# Reading a minibinder interface on the archaeal toxin RelE

A protein strand is an awkward surface to bind: its backbone offers hydrogen bonds, while its side chains can alternate between charged and oily. The site on this archaeal addiction module toxin, RelE, combines such a strand with neighboring strands and helices, so a binder must accommodate both kinds of chemistry at close quarters.

Target sequence: MYTDIYSEEITKKLAKLKKKDQKQYEKVLKKIDQILDNPQHRYKELHFIMKGVKRVHIGHFVLVFKINHINKIISFEDYDHHDNIYL

Starting 70-residue minibinder: QRSFRIPFMVSRRTLEAFVRDPEALFRALEDLGVVKVEVPEVKGPFRIVRVERVDKDRYIVTVKLPEEEQ

This is the structural model for those sequences.
Amino acid sequence: MYTDIYSEEITKKLAKLKKKDQKQYEKVLKKIDQILDNPQHRYKELHFIMKGVKRVHIGHFVLVFKINHINKIISFEDYDHHDNIYL
Amino acid sequence: QRSFRIPFMVSRRTLEAFVRDPEALFRALEDLGVVKVEVPEVKGPFRIVRVERVDKDRYIVTVKLPEEEQ
């Protein structure tokens, strides 16, 4: 079983999202749960230079995370519009 | 002599795992980048000093390192 931990950045963004758009917030939590249930899936990297940093798209937004298979930890790092993530 | 207080979010299942296994908590904080591993003998006991539920299955947990010895 993989444990989940969240950066300060994504924690703030999720709290804000919950207040502003409950439907989108629930989509993000569902995706997080899917990732935690499928840690062996080959997720795409955020950028080929940033090895080990994974991303999935949720509409026009991007959820950024890292998976540590040795310690079985998934660290959720950021969630933002794709225009803000790839800068 | 300031104690470090580190807030982070986790699910309920992860909070329960951390209560049972402080080493798992330490490793998770290392992966998140809030604790450095370069000096292994500097792993202090992290104590949970605050737990706040922020959603049905999500909690903000604050941990504290003891003050450094003088």

Nothing here has been tested at the bench; all structures and effects on binding come from a model.

At the start, the binder's first strand pairs with the target's through a backbone hydrogen bond from M9 to target Y6. Its two helices lie over target D4 and I5, and its other strands reach target T11, K18, Y25 and D33.

Each trial makes substitutions in the reference, the best design so far, which changes only where stated. Residues belong to the binder unless labelled as the target's.

## Trial 1: What do F8→Y in strand 1 and L29→F in helix 2 do?

Prediction: The variant is predicted to bind worse. F8 rests against target I5, which L29 only grazes. An added hydroxyl and a larger side chain may crowd this nonpolar spot, but the model cannot place the variant reliably.

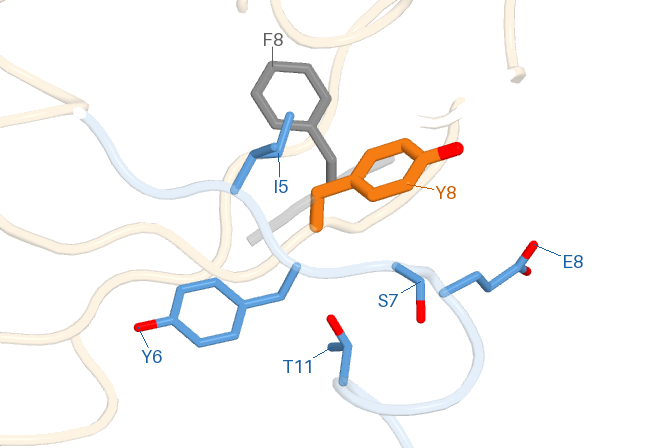
F8→Y near target I5 and Y6, with the old side chain gray, the new one orange and target residues blue. These views use one predicted model apiece and draw its polar contacts as dashes; only those that persist from model to model count as bonds in the text.

## Trial 2: How does R27→E in helix 2 fare with D55→L in strand 2?

Prediction: The modelled interface deteriorates sharply. R27 lies against target N71, while D55 forms a salt bridge with target K18 and a hydrogen bond with target Y25. Leucine can make neither bond, although without a dependable structure the charge reversal at 27 remains a suspect too.

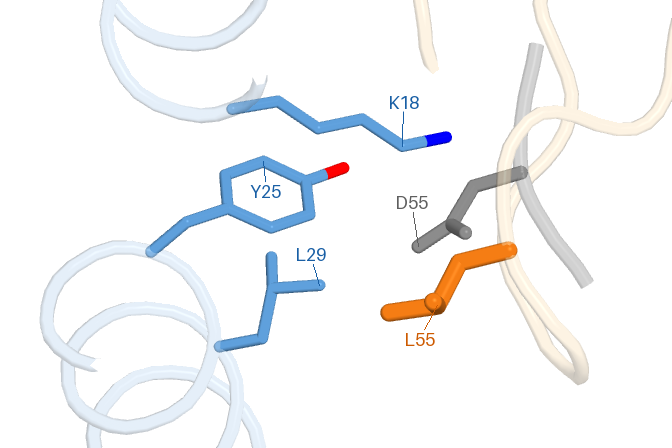
D55→L beside target K18, Y25 and L29.

## Trial 3: What if F8→L accompanies R58→L in strand 3?

Prediction: The calculation disfavors the pair. L8 loses steady contact with target I5. L58 still touches target Y6 but gives up arginine's hydrogen bond to it and the salt bridge to target D33. Packing by V10, A28 and L32 also thins, and a new salt bridge from R13 to target D37 apparently cannot compensate.

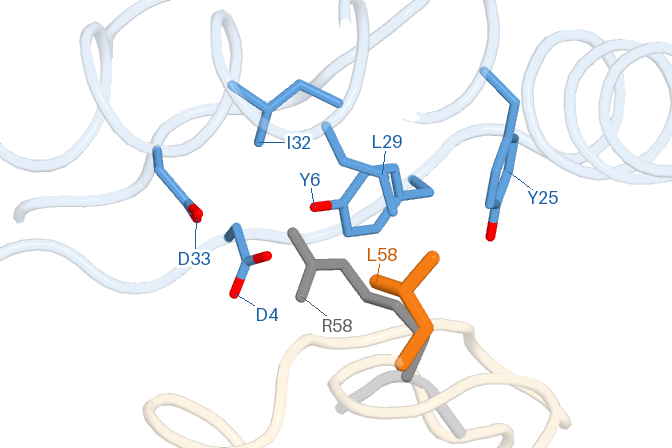
R58→L near target Y6 and D33.

## Trial 4: What follows from A17→R in helix 1 and R27→L?

Prediction: This is a better predicted binder, and it becomes the reference. Where alanine hardly reaches target T3, the longer R17 forms a hydrogen bond. L27 only brushes target N71 and I73. Elsewhere, F18 settles on target T3 and D31 bonds to target S75, while A28 leaves target I73. Either substitution could drive the gain.

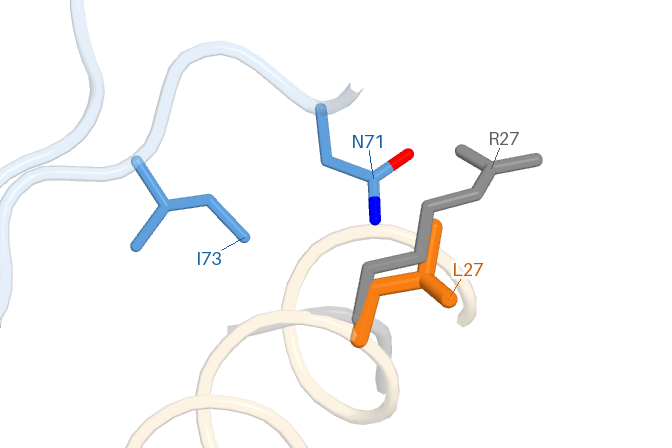
R27→L beside target N71 and I73.

## Trial 5: How do M9→Q and V10→E affect strand 1?

Prediction: The variant is predicted to bind far worse, and its placement is uncertain. Besides pairing backbones, M9 lies against target Y6 and T11, and V10 against target I5. Putting an amide and a charge into these nonpolar contacts probably costs hydration with little in return.

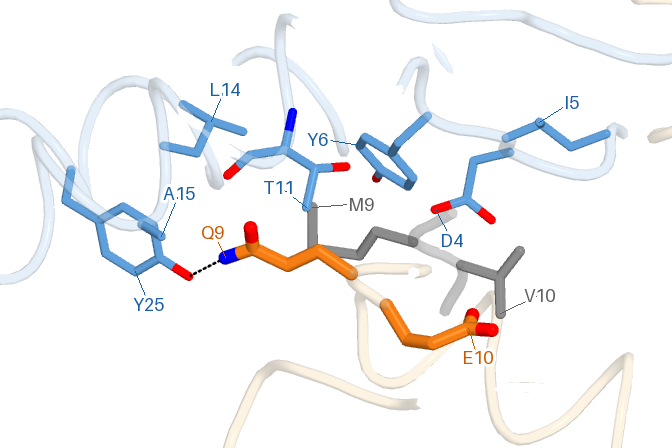
M9→Q and V10→E near target I5, Y6 and T11.

## Trial 6: What about V10→L with I60→N in strand 3?

Prediction: The pair is strongly disfavored by the calculation. L10 keeps valine's contact with target I5, but polar N60 scarcely meets target T11, which isoleucine packs against. R13 also loses its hydrogen bond to the backbone of target Y2. These modest changes do not fully explain so large a drop.

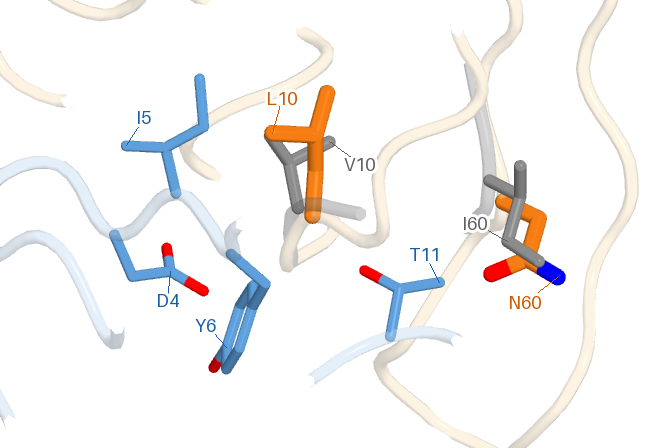
V10→L and I60→N near target I5 and T11.

## Trial 7: Where do T14→Y in helix 1 and D55→M lead?

Prediction: The result is a much poorer predicted binder, with no trustworthy bound structure. T14 fits against target T3 and D4, hydrogen-bonding to both the backbone and side chain of the latter. Tyrosine is probably too long to do this, and methionine cannot reproduce D55's polar bonds.

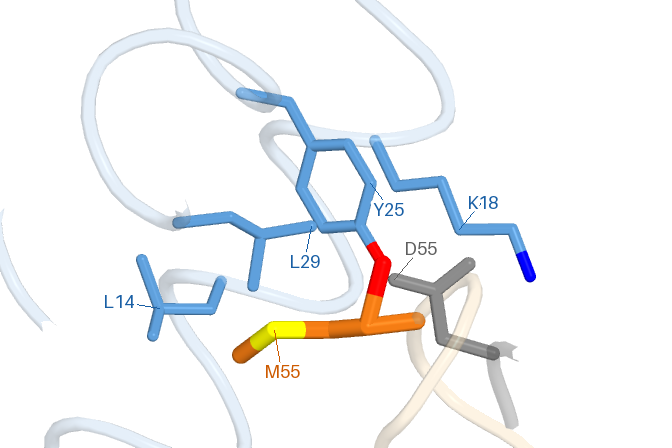
D55→M near target K18 and Y25.

## Trial 8: What does L27→Y do alone?

Prediction: The modelled interface deteriorates. Leucine lightly touches target N71 and I73, whereas tyrosine packs on target N71, as the original arginine did. Closer contact with that loop residue seems to bring no benefit, though the contacts do not reveal why it should hurt.

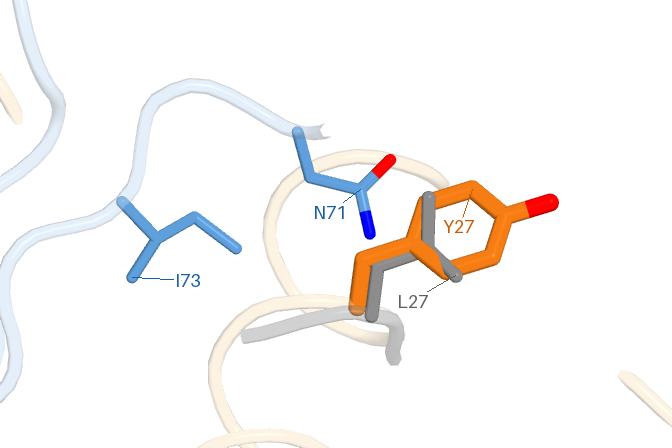
L27→Y beside target N71 and I73.

## Trial 9: How does P7→T in strand 1 fare with A28→E in helix 2?

Prediction: This variant is predicted to bind much worse. P7 only skims target E8, while A28 sits on target I5. Glutamate would press a larger, charged group against that hydrocarbon. This is a plausible cause, but the bound arrangement is uncertain and threonine may contribute.

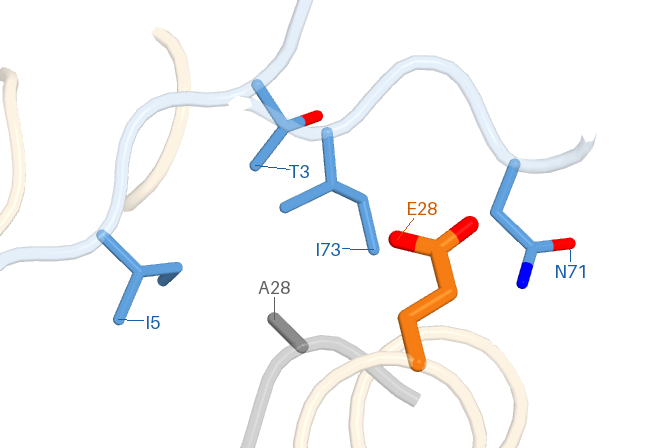
A28→E near target I5 and I73.

## Trial 10: What comes of D31→Y in helix 2 and D55→H?

Prediction: The design is a poorer predicted binder. Y31 spreads over target I5, N68, I73 and S75, but the position's hydrogen bonds to target K66, N68 and S75 vanish. H55 keeps the bond to target Y25 and reaches target L29, yet loses the salt bridge. M9's backbone pairing and F8's packing also disappear. The added surface contact seems a poor trade for these losses.

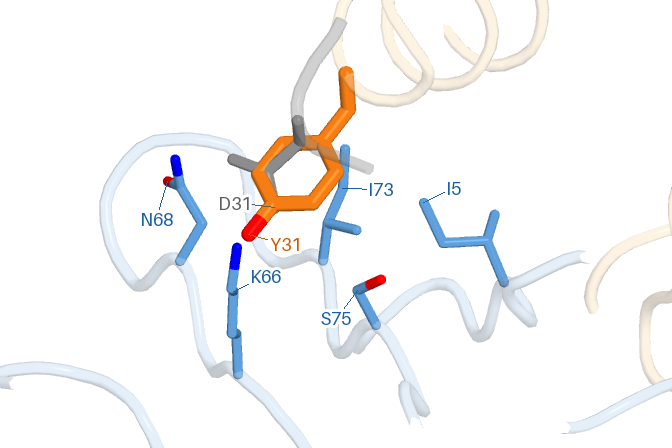
D31→Y among target I5, K66, N68, I73 and S75.

## Trial 11: What does P7→V do alone?

Prediction: The calculation favors it, and valine joins the reference. V7 packs against target E8, which proline hardly touches. Valine also suits strand geometry, so both packing and backbone shape may help. The gain comes even though D55 stops packing on target Y25.

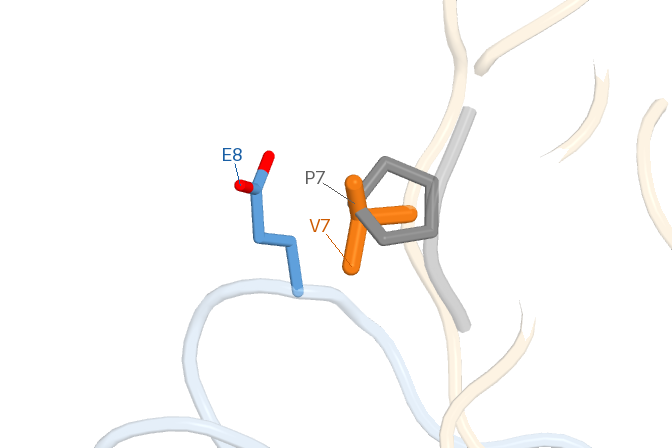
P7→V beside target E8.

## Trial 12: What happens with F8→D and L27→A?

Prediction: The modelled interface deteriorates severely, leaving no reliable placement. Aspartate replaces the ring on target I5 with a short, charged group, while alanine trims a side chain that only grazes target N71 and I73. The first change looks costlier, but this pair cannot establish that.

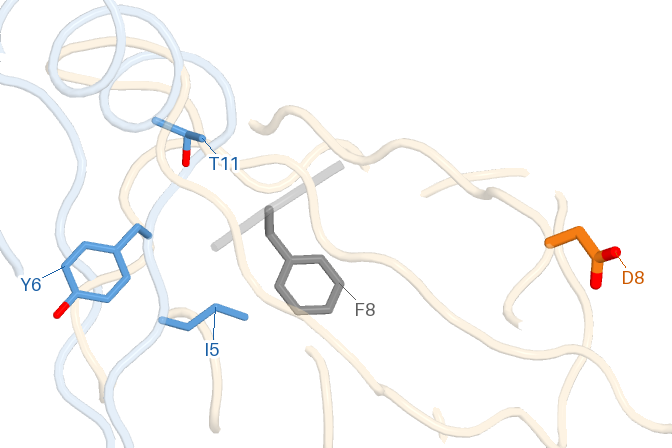
F8→D near target I5, Y6 and T11, with the variant laid onto the earlier design's pose.

## Trial 13: What does R17→M do alone?

Prediction: Predicted binding is essentially unchanged, so arginine stays. Methionine exchanges the hydrogen bond to target T3 for packing on the same residue. Threonine has both a hydroxyl and a methyl group, which may explain why either long side chain serves.

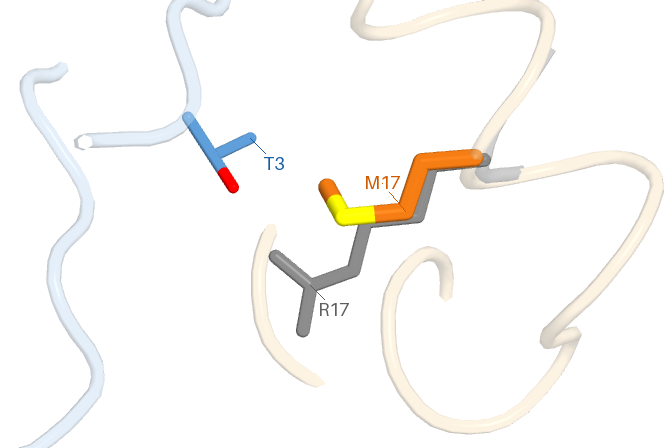
R17→M beside target T3.

## Trial 14: How do F8→Y and S11→Y affect strand 1?

Prediction: The calculation heavily disfavors them and finds no convincing bound structure. Y8 again brings a hydroxyl to the ring that meets target I5. S11 bonds to target D4 through both backbone and side chain, a close arrangement that a bulky ring would probably disturb.

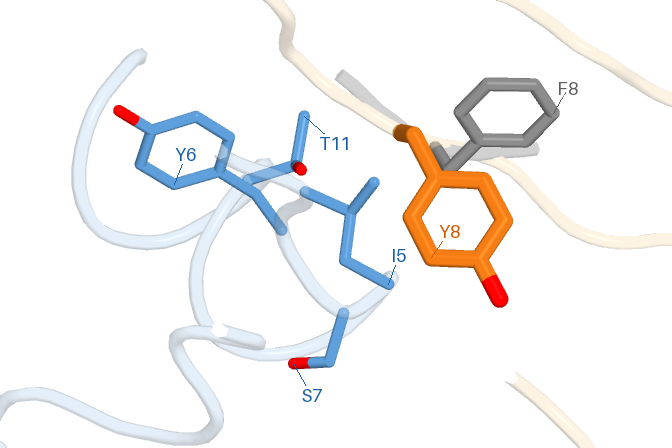
F8→Y near target I5, Y6, S7 and T11.

## Trial 15: What results from S11→R with R58→V?

Prediction: The variant is a far poorer predicted binder. R11 touches target D4 and Y6 and takes over the salt bridge to target D33, but loses serine's hydrogen bonds. V58 abandons target Y6 and only brushes target Y25 and L29. Despite some new packing elsewhere, M9's backbone pairing breaks, suggesting that preserving a salt bridge cannot make up for disturbing the strand.

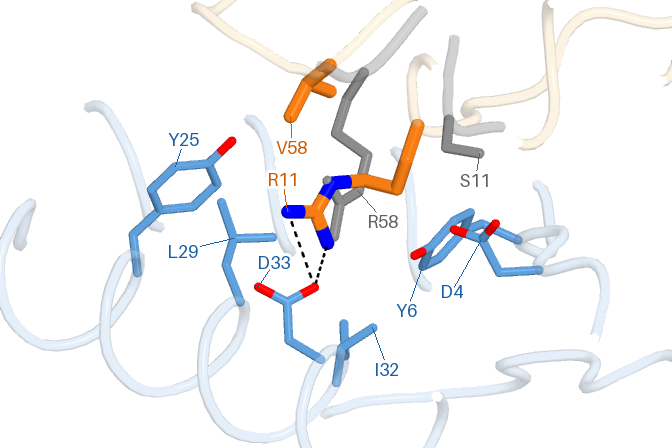
S11→R and R58→V near target D4, Y6 and D33.

## Trial 16: What do V19→Q in helix 1 and D31→Q do?

Prediction: The modelled interface improves, and both enter the reference. Position 19 has no stable target contact before or after. Q31 retains aspartate's hydrogen bonds and adds one to the backbone of target K66, plausibly because its amide can donate as well as accept. Its packing shifts from target N68 to S75, and D55 engages target K18 and Y25 more fully. An indirect contribution from Q19 remains possible.

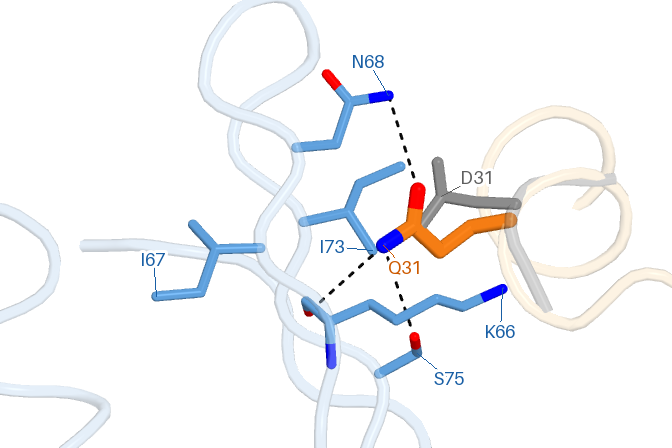
D31→Q among target K66, N68, I73 and S75.

## Trial 17: What does D55→M do alone?

Prediction: It is predicted to bind worse. Methionine still packs on target Y25 but forfeits the hydrogen bond to it and the salt bridge to target K18. This isolated change suggests that the carboxylate matters, consistent with the earlier leucine, methionine and histidine variants.

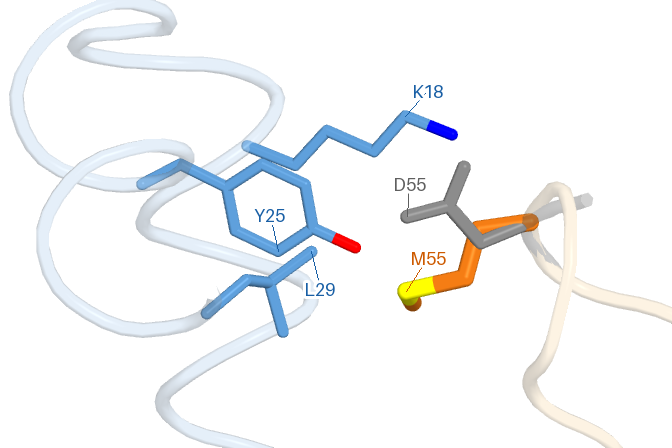
D55→M beside target K18, Y25 and L29.

## Trial 18: What if A24→L in helix 2 accompanies D55→M?

Prediction: This combination is disfavored. L24 reaches target I73, where alanine has no lasting contact, and R17 and Q31 gain bonds to the backbones of target M1 and I73, respectively. M55 again keeps only its packing on target Y25, a loss these additions apparently cannot offset.

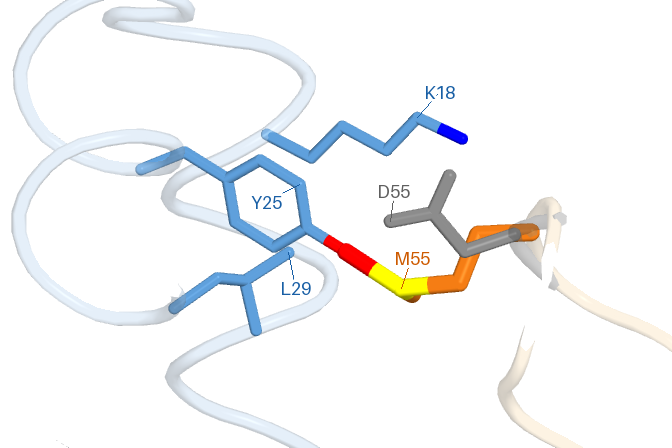
D55→M near target K18, Y25 and L29.

## What this target wants

The best design comes from trial 16 and carries P7→V, A17→R, V19→Q, R27→L and D31→Q. It is predicted to bind far better than the start, with a confidently modelled interface.

Final sequence: QRSFRIVFMVSRRTLERFQRDPEALFLALEQLGVVKVEVPEVKGPFRIVRVERVDKDRYIVTVKLPEEEQ

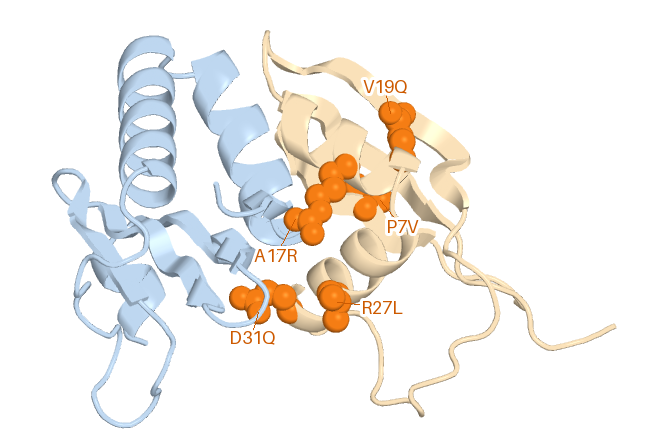
The final complex, with the target pale blue, the binder pale orange and side chains that differ from the start as orange spheres.

The predictions favor keeping M9's backbone paired with target Y6 and surrounding target I5 with nonpolar F8, V10, F18, A28 and L32. Nonpolar M9 and I60 cover target T11, and valine is preferred to proline at 7, against target E8.

Around that core, they favor fitted polar partners: small hydroxyl-bearing S11 and T14 for target D4, glutamine at 31 for target K66, N68 and S75, aspartate at 55 for target K18 and Y25, and arginine at 58 for target Y6 and D33. Position 17 accepts arginine or methionine against target T3, and leucine fares better than tyrosine at 27.

They disfavor charges against target I5, bulky side chains at 11 and 14, and exchanging the polar bonds at 31, 55 or 58 for packing. Among these warnings, only that for position 55 rests on an isolated substitution; the others are inferred from pairs.